The target was an HNH nuclease domain-containing protein from Neurospora.

Target sequence: MDLDLHDPDNDALTRFPIPQLAEDLSNYYAWQHALYFHLRYHGVFYFITGHEQSRWDLRWQCGDDDDGNPNPPTKHDRKNYQRRNMHAYAILFSKIGNIVPALLAAGWDGDKDSFGFRTDLLWNRVQELRQREQQDRDRDRDRAASHLGTNHSMSSRAISLTDDE

Starting binder sequence: MSKVEKELLKELIKELKEAIDKDDTAAAVIALRILKIFVELFGEDNDEDLKEIYKELKEYKEKIKKGNFEPEVKRLIKDVIKRLEALLE

Modelled complex:
Amino acid sequence: MDLDLHDPDNDALTRFPIPQLAEDLSNYYAWQHALYFHLRYHGVFYFITGHEQSRWDLRWQCGDDDDGNPNPPTKHDRKNYQRRNMHAYAILFSKIGNIVPALLAAGWDGDKDSFGFRTDLLWNRVQELRQREQQDRDRDRDRAASHLGTNHSMSSRAISLTDDE
Amino acid sequence: MSKVEKELLKELIKELKEAIDKDDTAAAVIALRILKIFVELFGEDNDEDLKEIYKELKEYKEKIKKGNFEPEVKRLIKDVIKRLEALLE
Repeated sequence: MDLDLHDPDNDALTRFPIPQLAEDLSNYYAWQHALYFHLRYHGVFYFITGHEQSRWDLRWQCGDDDDGNPNPPTKHDRKNYQRRNMHAYAILFSKIGNIVPALLAAGWDGDKDSFGFRTDLLWNRVQELRQREQQDRDRDRDRAASHLGTNHSMSSRAISLTDDE
Repeated sequence: MSKVEKELLKELIKELKEAIDKDDTAAAVIALRILKIFVELFGEDNDEDLKEIYKELKEYKEKIKKGNFEPEVKRLIKDVIKRLEALLE
């Protein structure tokens, strides 16, 4: 019998810990899986996809909700949005400390000039770093493959690697 | 502040300590700004100690915005850490 299955504050962080993202991103999938679980468990997942920001922008700028009905934000709504965004932001930031130097080197300003930390933008910075690392590995693999012949001798010249852009 | 929020605050403090230990001024300033906003948003109950910590963070925001860790700034940060840790027990 588990009397506290519905006590989210006690179980999520201790039972399914998010590992620190390794500086070389070697544990990326383990980190991402645990991170997604926690973001969904706390109801803040859609801050990293930008959907919460888009819904907020619509309400803030136009006074409408997703269905097009008038629903201008109250002061309580603004504070609740800020809390939920910061909850997601804190979860994400606390588990990427090893890559903060790389994020700064890539041009992240630490959200210094923005008011209100944007979780979707921090997430995008992490994804850009991940994509850059994958591209570097792909280029290294392509150079290694082309070492067996001259430039463009591999089937990659014929295939659609440019098509997935 | 909930137990989950306290654990997150402890994790943010850990990131700040690591940045200070590495003498990484930029990372430490970022972590401190995040701590400030976290305290503002989640600690607005009747916790007088958190209110005082928040006021000190506001008062030092210009020093923090410089991005330089002069000894005075590091001392203030260490004082904030000690007071926050005392609240988290």

All structures and binding outcomes here were predicted, with no measured affinities behind them.

## Mutant 1: R33H/I37P

The binder replacements R33H/I37P gave a far lower predicted affinity than the starting design. Both sat in the binder's second helix, where R33 had hydrogen-bonded to the backbone of target G110 and D111 and rested against K112 and F117, while I37 had contacted target M86 and F117. The mutant could not be placed reliably on the target. Histidine lacks arginine's reach and proline interrupts helical hydrogen bonding, so either could have been responsible. The starting design remained the running best.

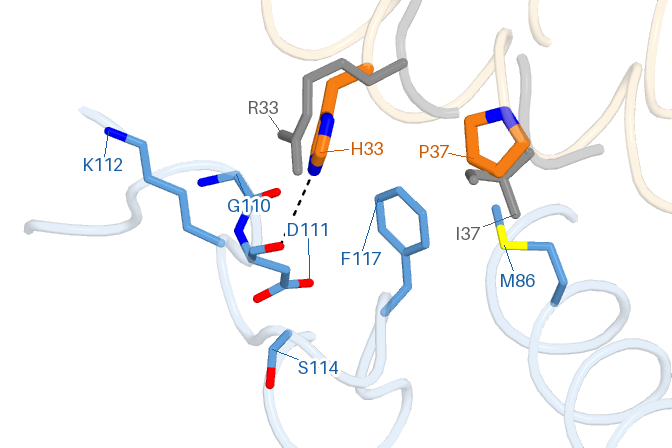
R33H/I37P is shown with old side chains in gray, new ones in orange and target residues, including M86, G110, D111, K112 and F117, in blue. Here and below, any dashes link polar atoms that lie close in one sampled model; the text goes by what most predictions agree on, which may be fewer bonds.

## Mutant 2: A31T/I37R

With A31T/I37R, predicted affinity was higher. In the second helix, T31 met target F93 as alanine had, and R37 kept isoleucine's contacts with target M86 and F117. Threonine may have filled the space beside the ring more fully, and arginine can lay its hydrocarbon stem along nonpolar groups while keeping its charge in water. The contacts did not explain the gain, however: binder R33 even lost its hydrogen bond to target D111, and binder I34 left target M86. Both replacements were carried forward as the running best.

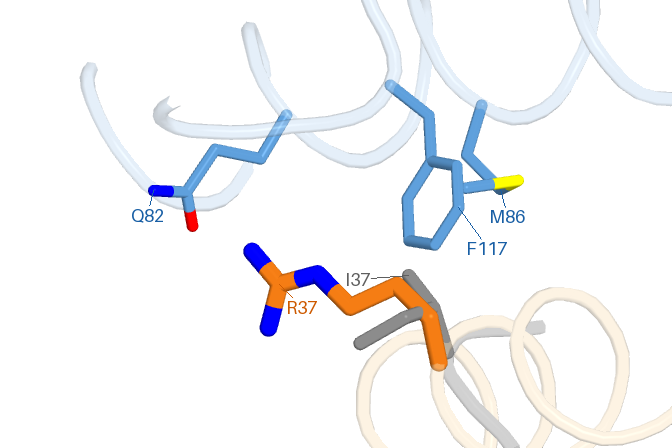
I37R is shown beside target Q82, M86 and F117.

## Mutant 3: F38K/E40A

Predicted affinity fell far below the running best with F38K/E40A. In the second helix, F38 had lain against target M86 and A90, whereas E40 had no consistent partner on the target. No dependable binding arrangement emerged for the mutant. Putting a charged lysine onto a nonpolar patch was the likelier cause, though the pair was not separated. Neither replacement was kept.

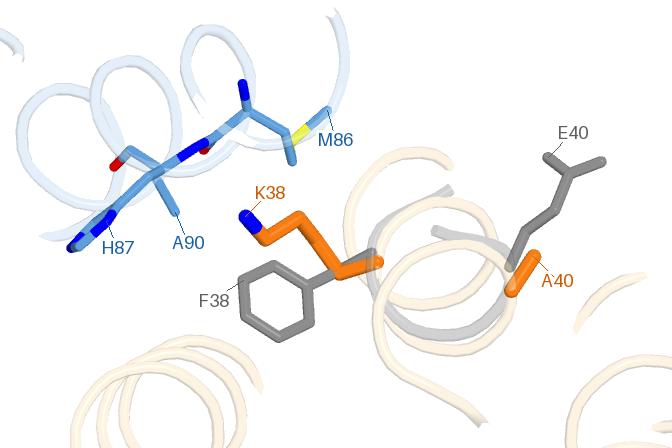
F38K/E40A is shown near target M86, H87 and A90, with the mutant laid onto the earlier design's pose.

## Mutant 4: V4N/E11I

V4N/E11I, in the binder's first helix, lowered predicted affinity and was dropped. V4 had touched target H42, and E11 had formed a salt bridge with target K95. The binder shifted, putting N4 against target H87 and I11 against A90. Binder L8 traded target I91 for M86, E15 lost its hydrogen bond to target Q20, and I30 left target L104, although R33 gained a hydrogen bond to the backbone of target D109. Binder K14 also ended up near the like-charged target K95. Removing the acidic partner of K95 plausibly contributed, but V4N could have too.

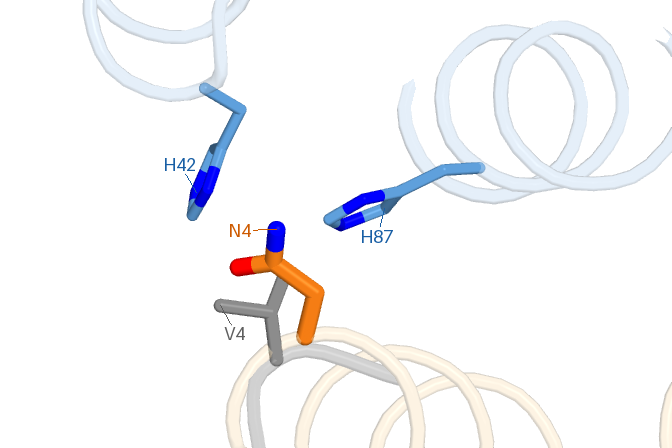
V4N is shown near target H42 and H87, with the old binder laid onto the new pose.

## Mutant 5: K3L/I30V

Predicted affinity was essentially unchanged by K3L/I30V. At the start of the first helix, K3 had only grazed target N10, and leucine found no steady partner. In the second helix, V30 kept isoleucine's contacts with target F93, L104, W108 and G110, suggesting that the smaller branched side chain was enough for this hydrophobic site. Binder L8 gained contact with target A90, and L12 with F93, without a net benefit. The running best stayed as it was.

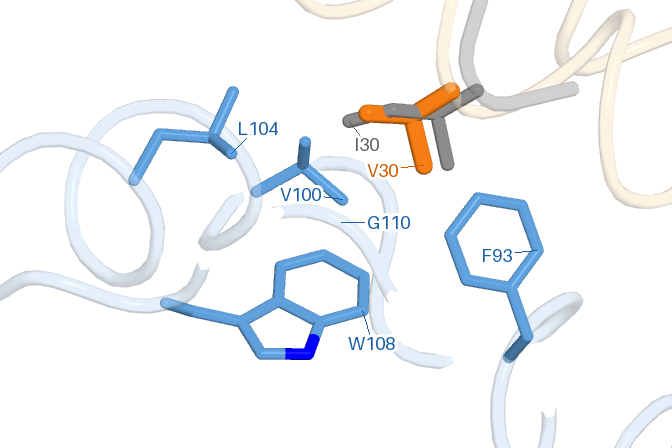
I30V is shown among target F93, V100, L104, W108 and G110.

## Mutant 6: T31Y/R37F

Introducing T31Y/R37F led to lower predicted affinity. Y31 still met target F93, and F37 added target K112 and G116 to arginine's partners, M86 and F117. Yet the binder moved: its first helix made new contacts with target A90, F93 and S94, while binder E15 lost target Q20 and S94, and I30 lost F93. The rings may have been too bulky for the earlier fit, gaining local contact at a cost elsewhere. T31 and R37 were retained.

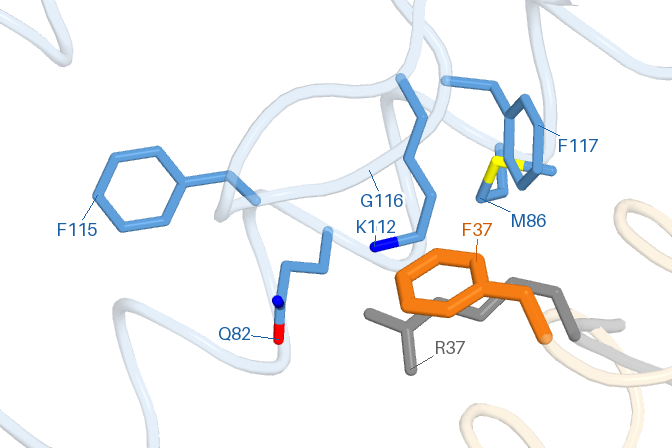
R37F is shown with target residues including M86, K112, G116 and F117.

## Mutant 7: K3L/L41V

The K3L/L41V mutant had a lower predicted affinity than the running best and was set aside. L3 only brushed target D7 and N10, much as lysine had brushed N10. Late in the second helix, L41 had contacted target Q82, R83 and M86, with a backbone hydrogen bond to R83. Valine kept Q82 and R83 but lost M86 and the hydrogen bond. Since K3L had been tolerated in mutant 5, the shorter, less helix-friendly valine was the more probable cause.

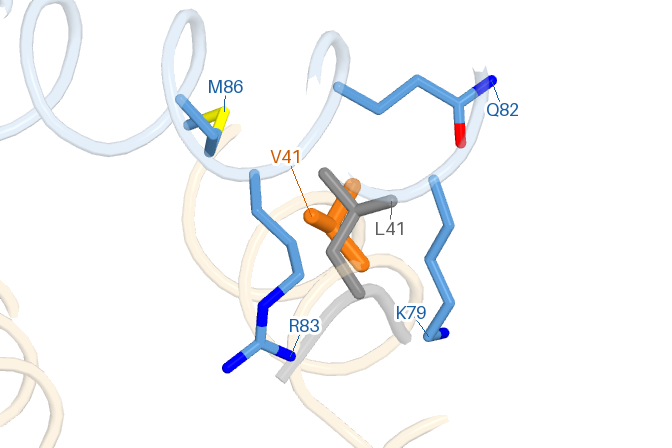
L41V is shown beside target K79, Q82, R83 and M86.

## Mutant 8: I30V/I34T

I30V/I34T raised predicted affinity. V30 again kept target F93, L104, W108 and G110. One helical turn along, I34 had touched target Y89, F93 and F117, and threonine kept Y89 and F93 while giving up F117. Binder L8 and L12 gained target A90 and F93, respectively, but they had also done so in mutant 5 with no improvement. That comparison hinted at a role for T34, alone or together with V30, without isolating it. Two smaller side chains may have let the helix settle more comfortably against the aromatic surface. Both joined T31 and R37 in the new running best.

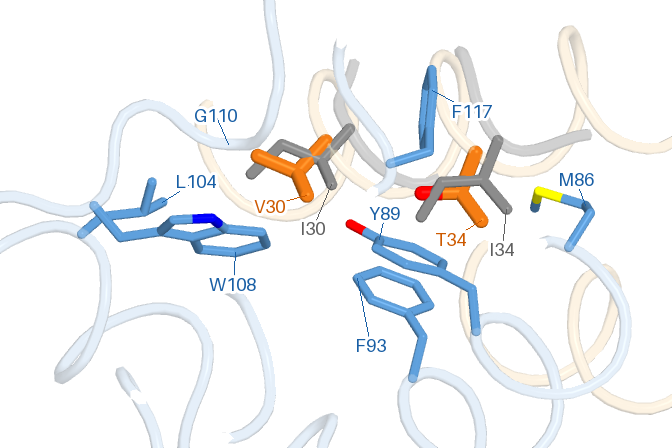
I30V/I34T is shown with target residues including Y89, F93, L104, W108 and F117.

## Mutant 9: L8I/E40K

Lower predicted affinity followed L8I/E40K, so the running best stood. In the first helix, L8 had contacted target H87, A90 and I91; isoleucine lost H87, while binder K3 picked up target D9. Position 40 had no stable target contact as either glutamate or lysine. Isoleucine branches closer to the backbone and may have fitted less well, though an indirect effect of the charge reversal could not be excluded.

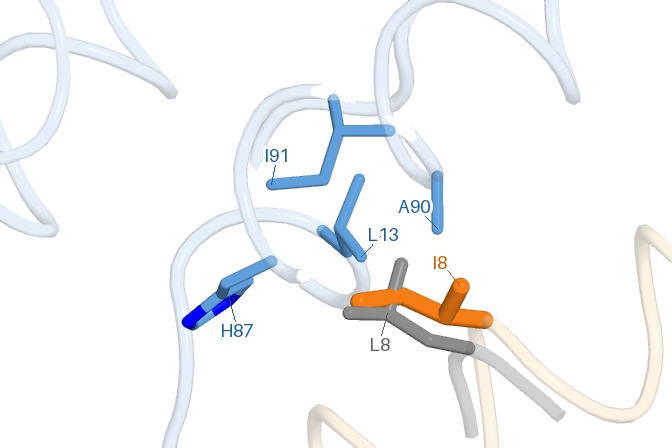
L8I is shown near target L13, H87, A90 and I91.

## Mutant 10: T34W/L41S

T34W/L41S drove predicted affinity far lower and was discarded. T34 had sat against target Y89 and F93, and L41 had touched target Q82 and M86 while hydrogen-bonding through its backbone to R83. The mutant's position on the target was too uncertain to assign contacts. Tryptophan probably crowded a site that had accepted isoleucine and threonine, and serine removed most of leucine's nonpolar surface; either might have sufficed.

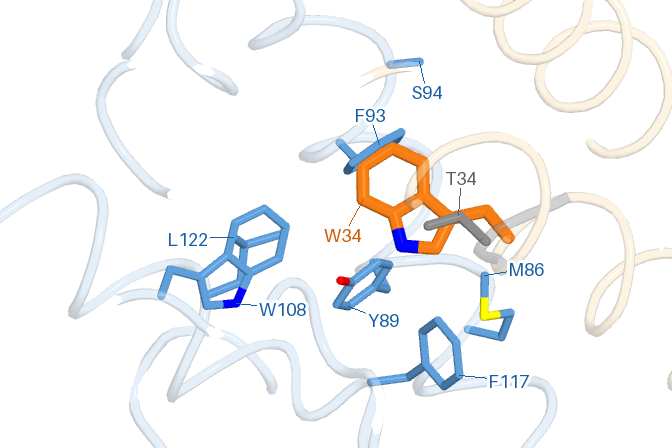
T34W is shown near target residues including Y89, F93 and F117, with the mutant laid onto the earlier design's pose.

## Mutant 11: K3E/E62K

The charge reversals K3E/E62K left predicted affinity about the same. E3 lost lysine's faint contact with target N10, and position 62, in the binder's third helix, had no persistent target partner before or after. Both positions appeared too peripheral for these charges to matter much. Neither replacement was adopted.

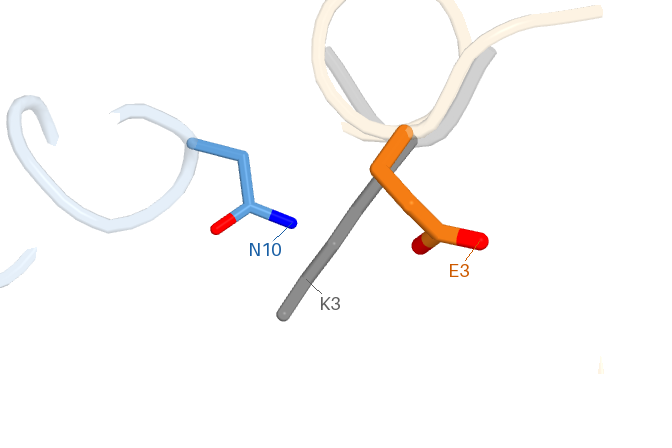
K3E is shown beside target N10.

## Mutant 12: V4E/A27M

V4E/A27M made little difference to predicted affinity and was not carried forward. Glutamate kept valine's contact with target H42. In the second helix, methionine's longer side chain settled against target V100, which alanine had scarcely reached. Meanwhile binder E15 lost its hydrogen bond to target Q20, and V30 left target G110. Gains and losses may have offset each other.

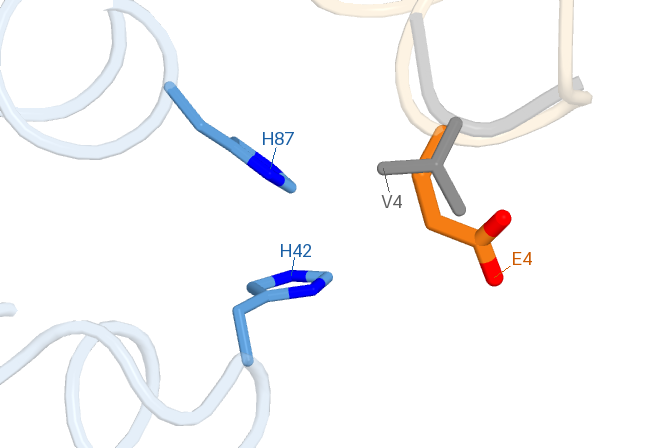
V4E is shown near target H42 and H87.

## Mutant 13: R33Y/R37S

Predicted affinity was much lower for R33Y/R37S, and the running best kept both arginines. R33 had hydrogen-bonded to the backbone of target G110 and lain against K112 and F117. Tyrosine lost that bond and only skimmed those two residues. S37 retained target F117 but no longer reached M86, and the binder shifted. Long, flexible side chains seemed better suited to reaching this loop and the neighboring helix, although the two losses could not be weighed separately.

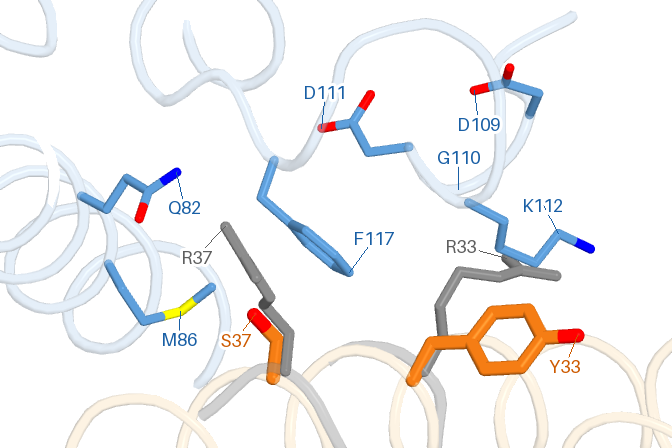
R33Y/R37S is shown with target residues including M86, G110, K112 and F117.

## Mutant 14: E15K/V30G

A large drop in predicted affinity came with E15K/V30G. In the first helix, E15 had hydrogen-bonded to target Q20 and touched S94; lysine made only glancing contact with these and G97. G30 lost valine's contacts with target L104 and W108 and hardly met F93 or G110. Binder T31 also left target F93, and F38 left M86, though T34 gained M86. Glycine probably emptied the hydrophobic site and loosened the helix, while the charge reversal may have added to the cost. Both were rejected.

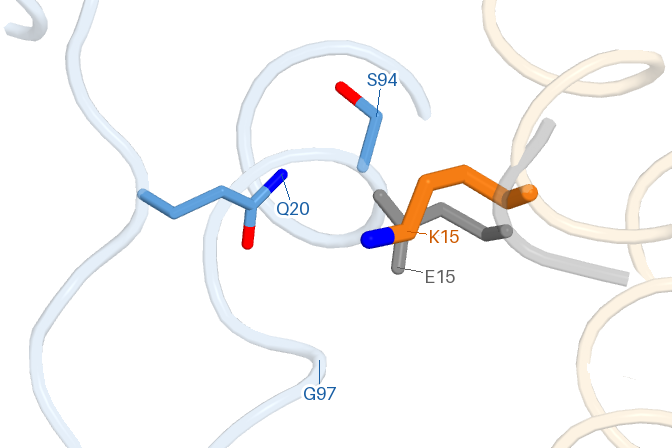
E15K is shown near target Q20, S94 and G97.

## Mutant 15: E11L/K22P

With E11L/K22P in the first helix, predicted affinity was far lower than the running best. E11 had paired with target K95, while K22 had only brushed target N98. The mutant yielded no trustworthy complex. Leucine could not form the salt bridge, echoing mutant 4, but proline may also have distorted the helix. Neither was kept.

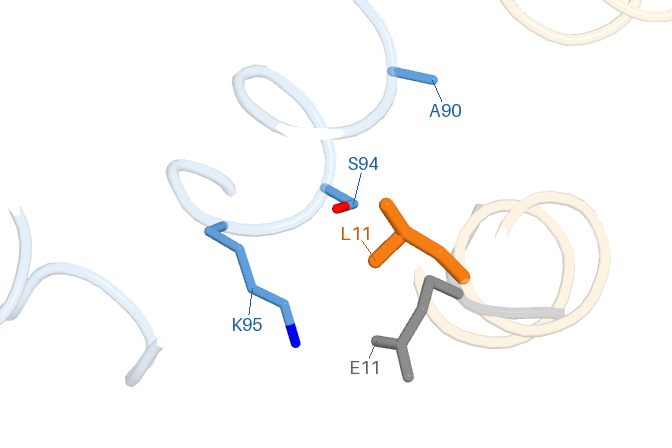
E11L is shown near target A90, S94 and K95, with the mutant laid onto the earlier design's pose.

## The overall best design

Mutant 8 was the overall best, carrying I30V/A31T/I34T/I37R relative to the start. Its predicted affinity was far higher than the starting design's, and its interface was modelled with confidence.

Final binder sequence: MSKVEKELLKELIKELKEAIDKDDTAAAVVTLRTLKRFVELFGEDNDEDLKEIYKELKEYKEKIKKGNFEPEVKRLIKDVIKRLEALLE

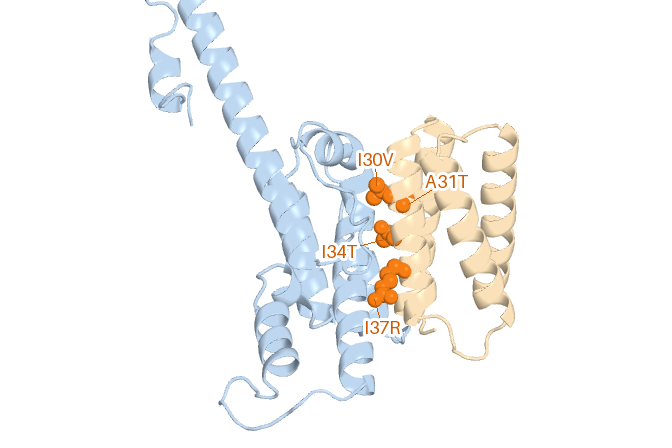
The final complex is shown with the target in pale blue, the binder in pale orange and side chains that differ from the start as orange spheres.

## What the predictions favored

The predictions favored two binder helices gathered around the target helix that carries M86, A90 and F93. Because replacements came in pairs, preferences at single positions remained inferences.

On the second helix, compact side chains suited the aromatic surface: valine or isoleucine at 30 against target F93, L104 and W108, and threonine at 31 and 34 beside F93. Arginine was favored at 33, reaching the backbone of target G110, and at 37, spanning M86 and F117. Binder F38, L41 and the never-varied F42 supplied larger nonpolar groups around target M86.

On the first helix, the favored pattern was leucine at 8 against target H87, A90 and I91, the unvaried L12 against F93, and glutamates at 11 and 15 for target K95 and Q20. Positions 3, 4, 27 and 62 tolerated some change without benefit.

The predictions argued against helix prolines, glycine at 30, aromatic rings at 31, 33, 34 or 37, lysine at 38, shorter side chains at 41, and removing the acids at 11 or 15.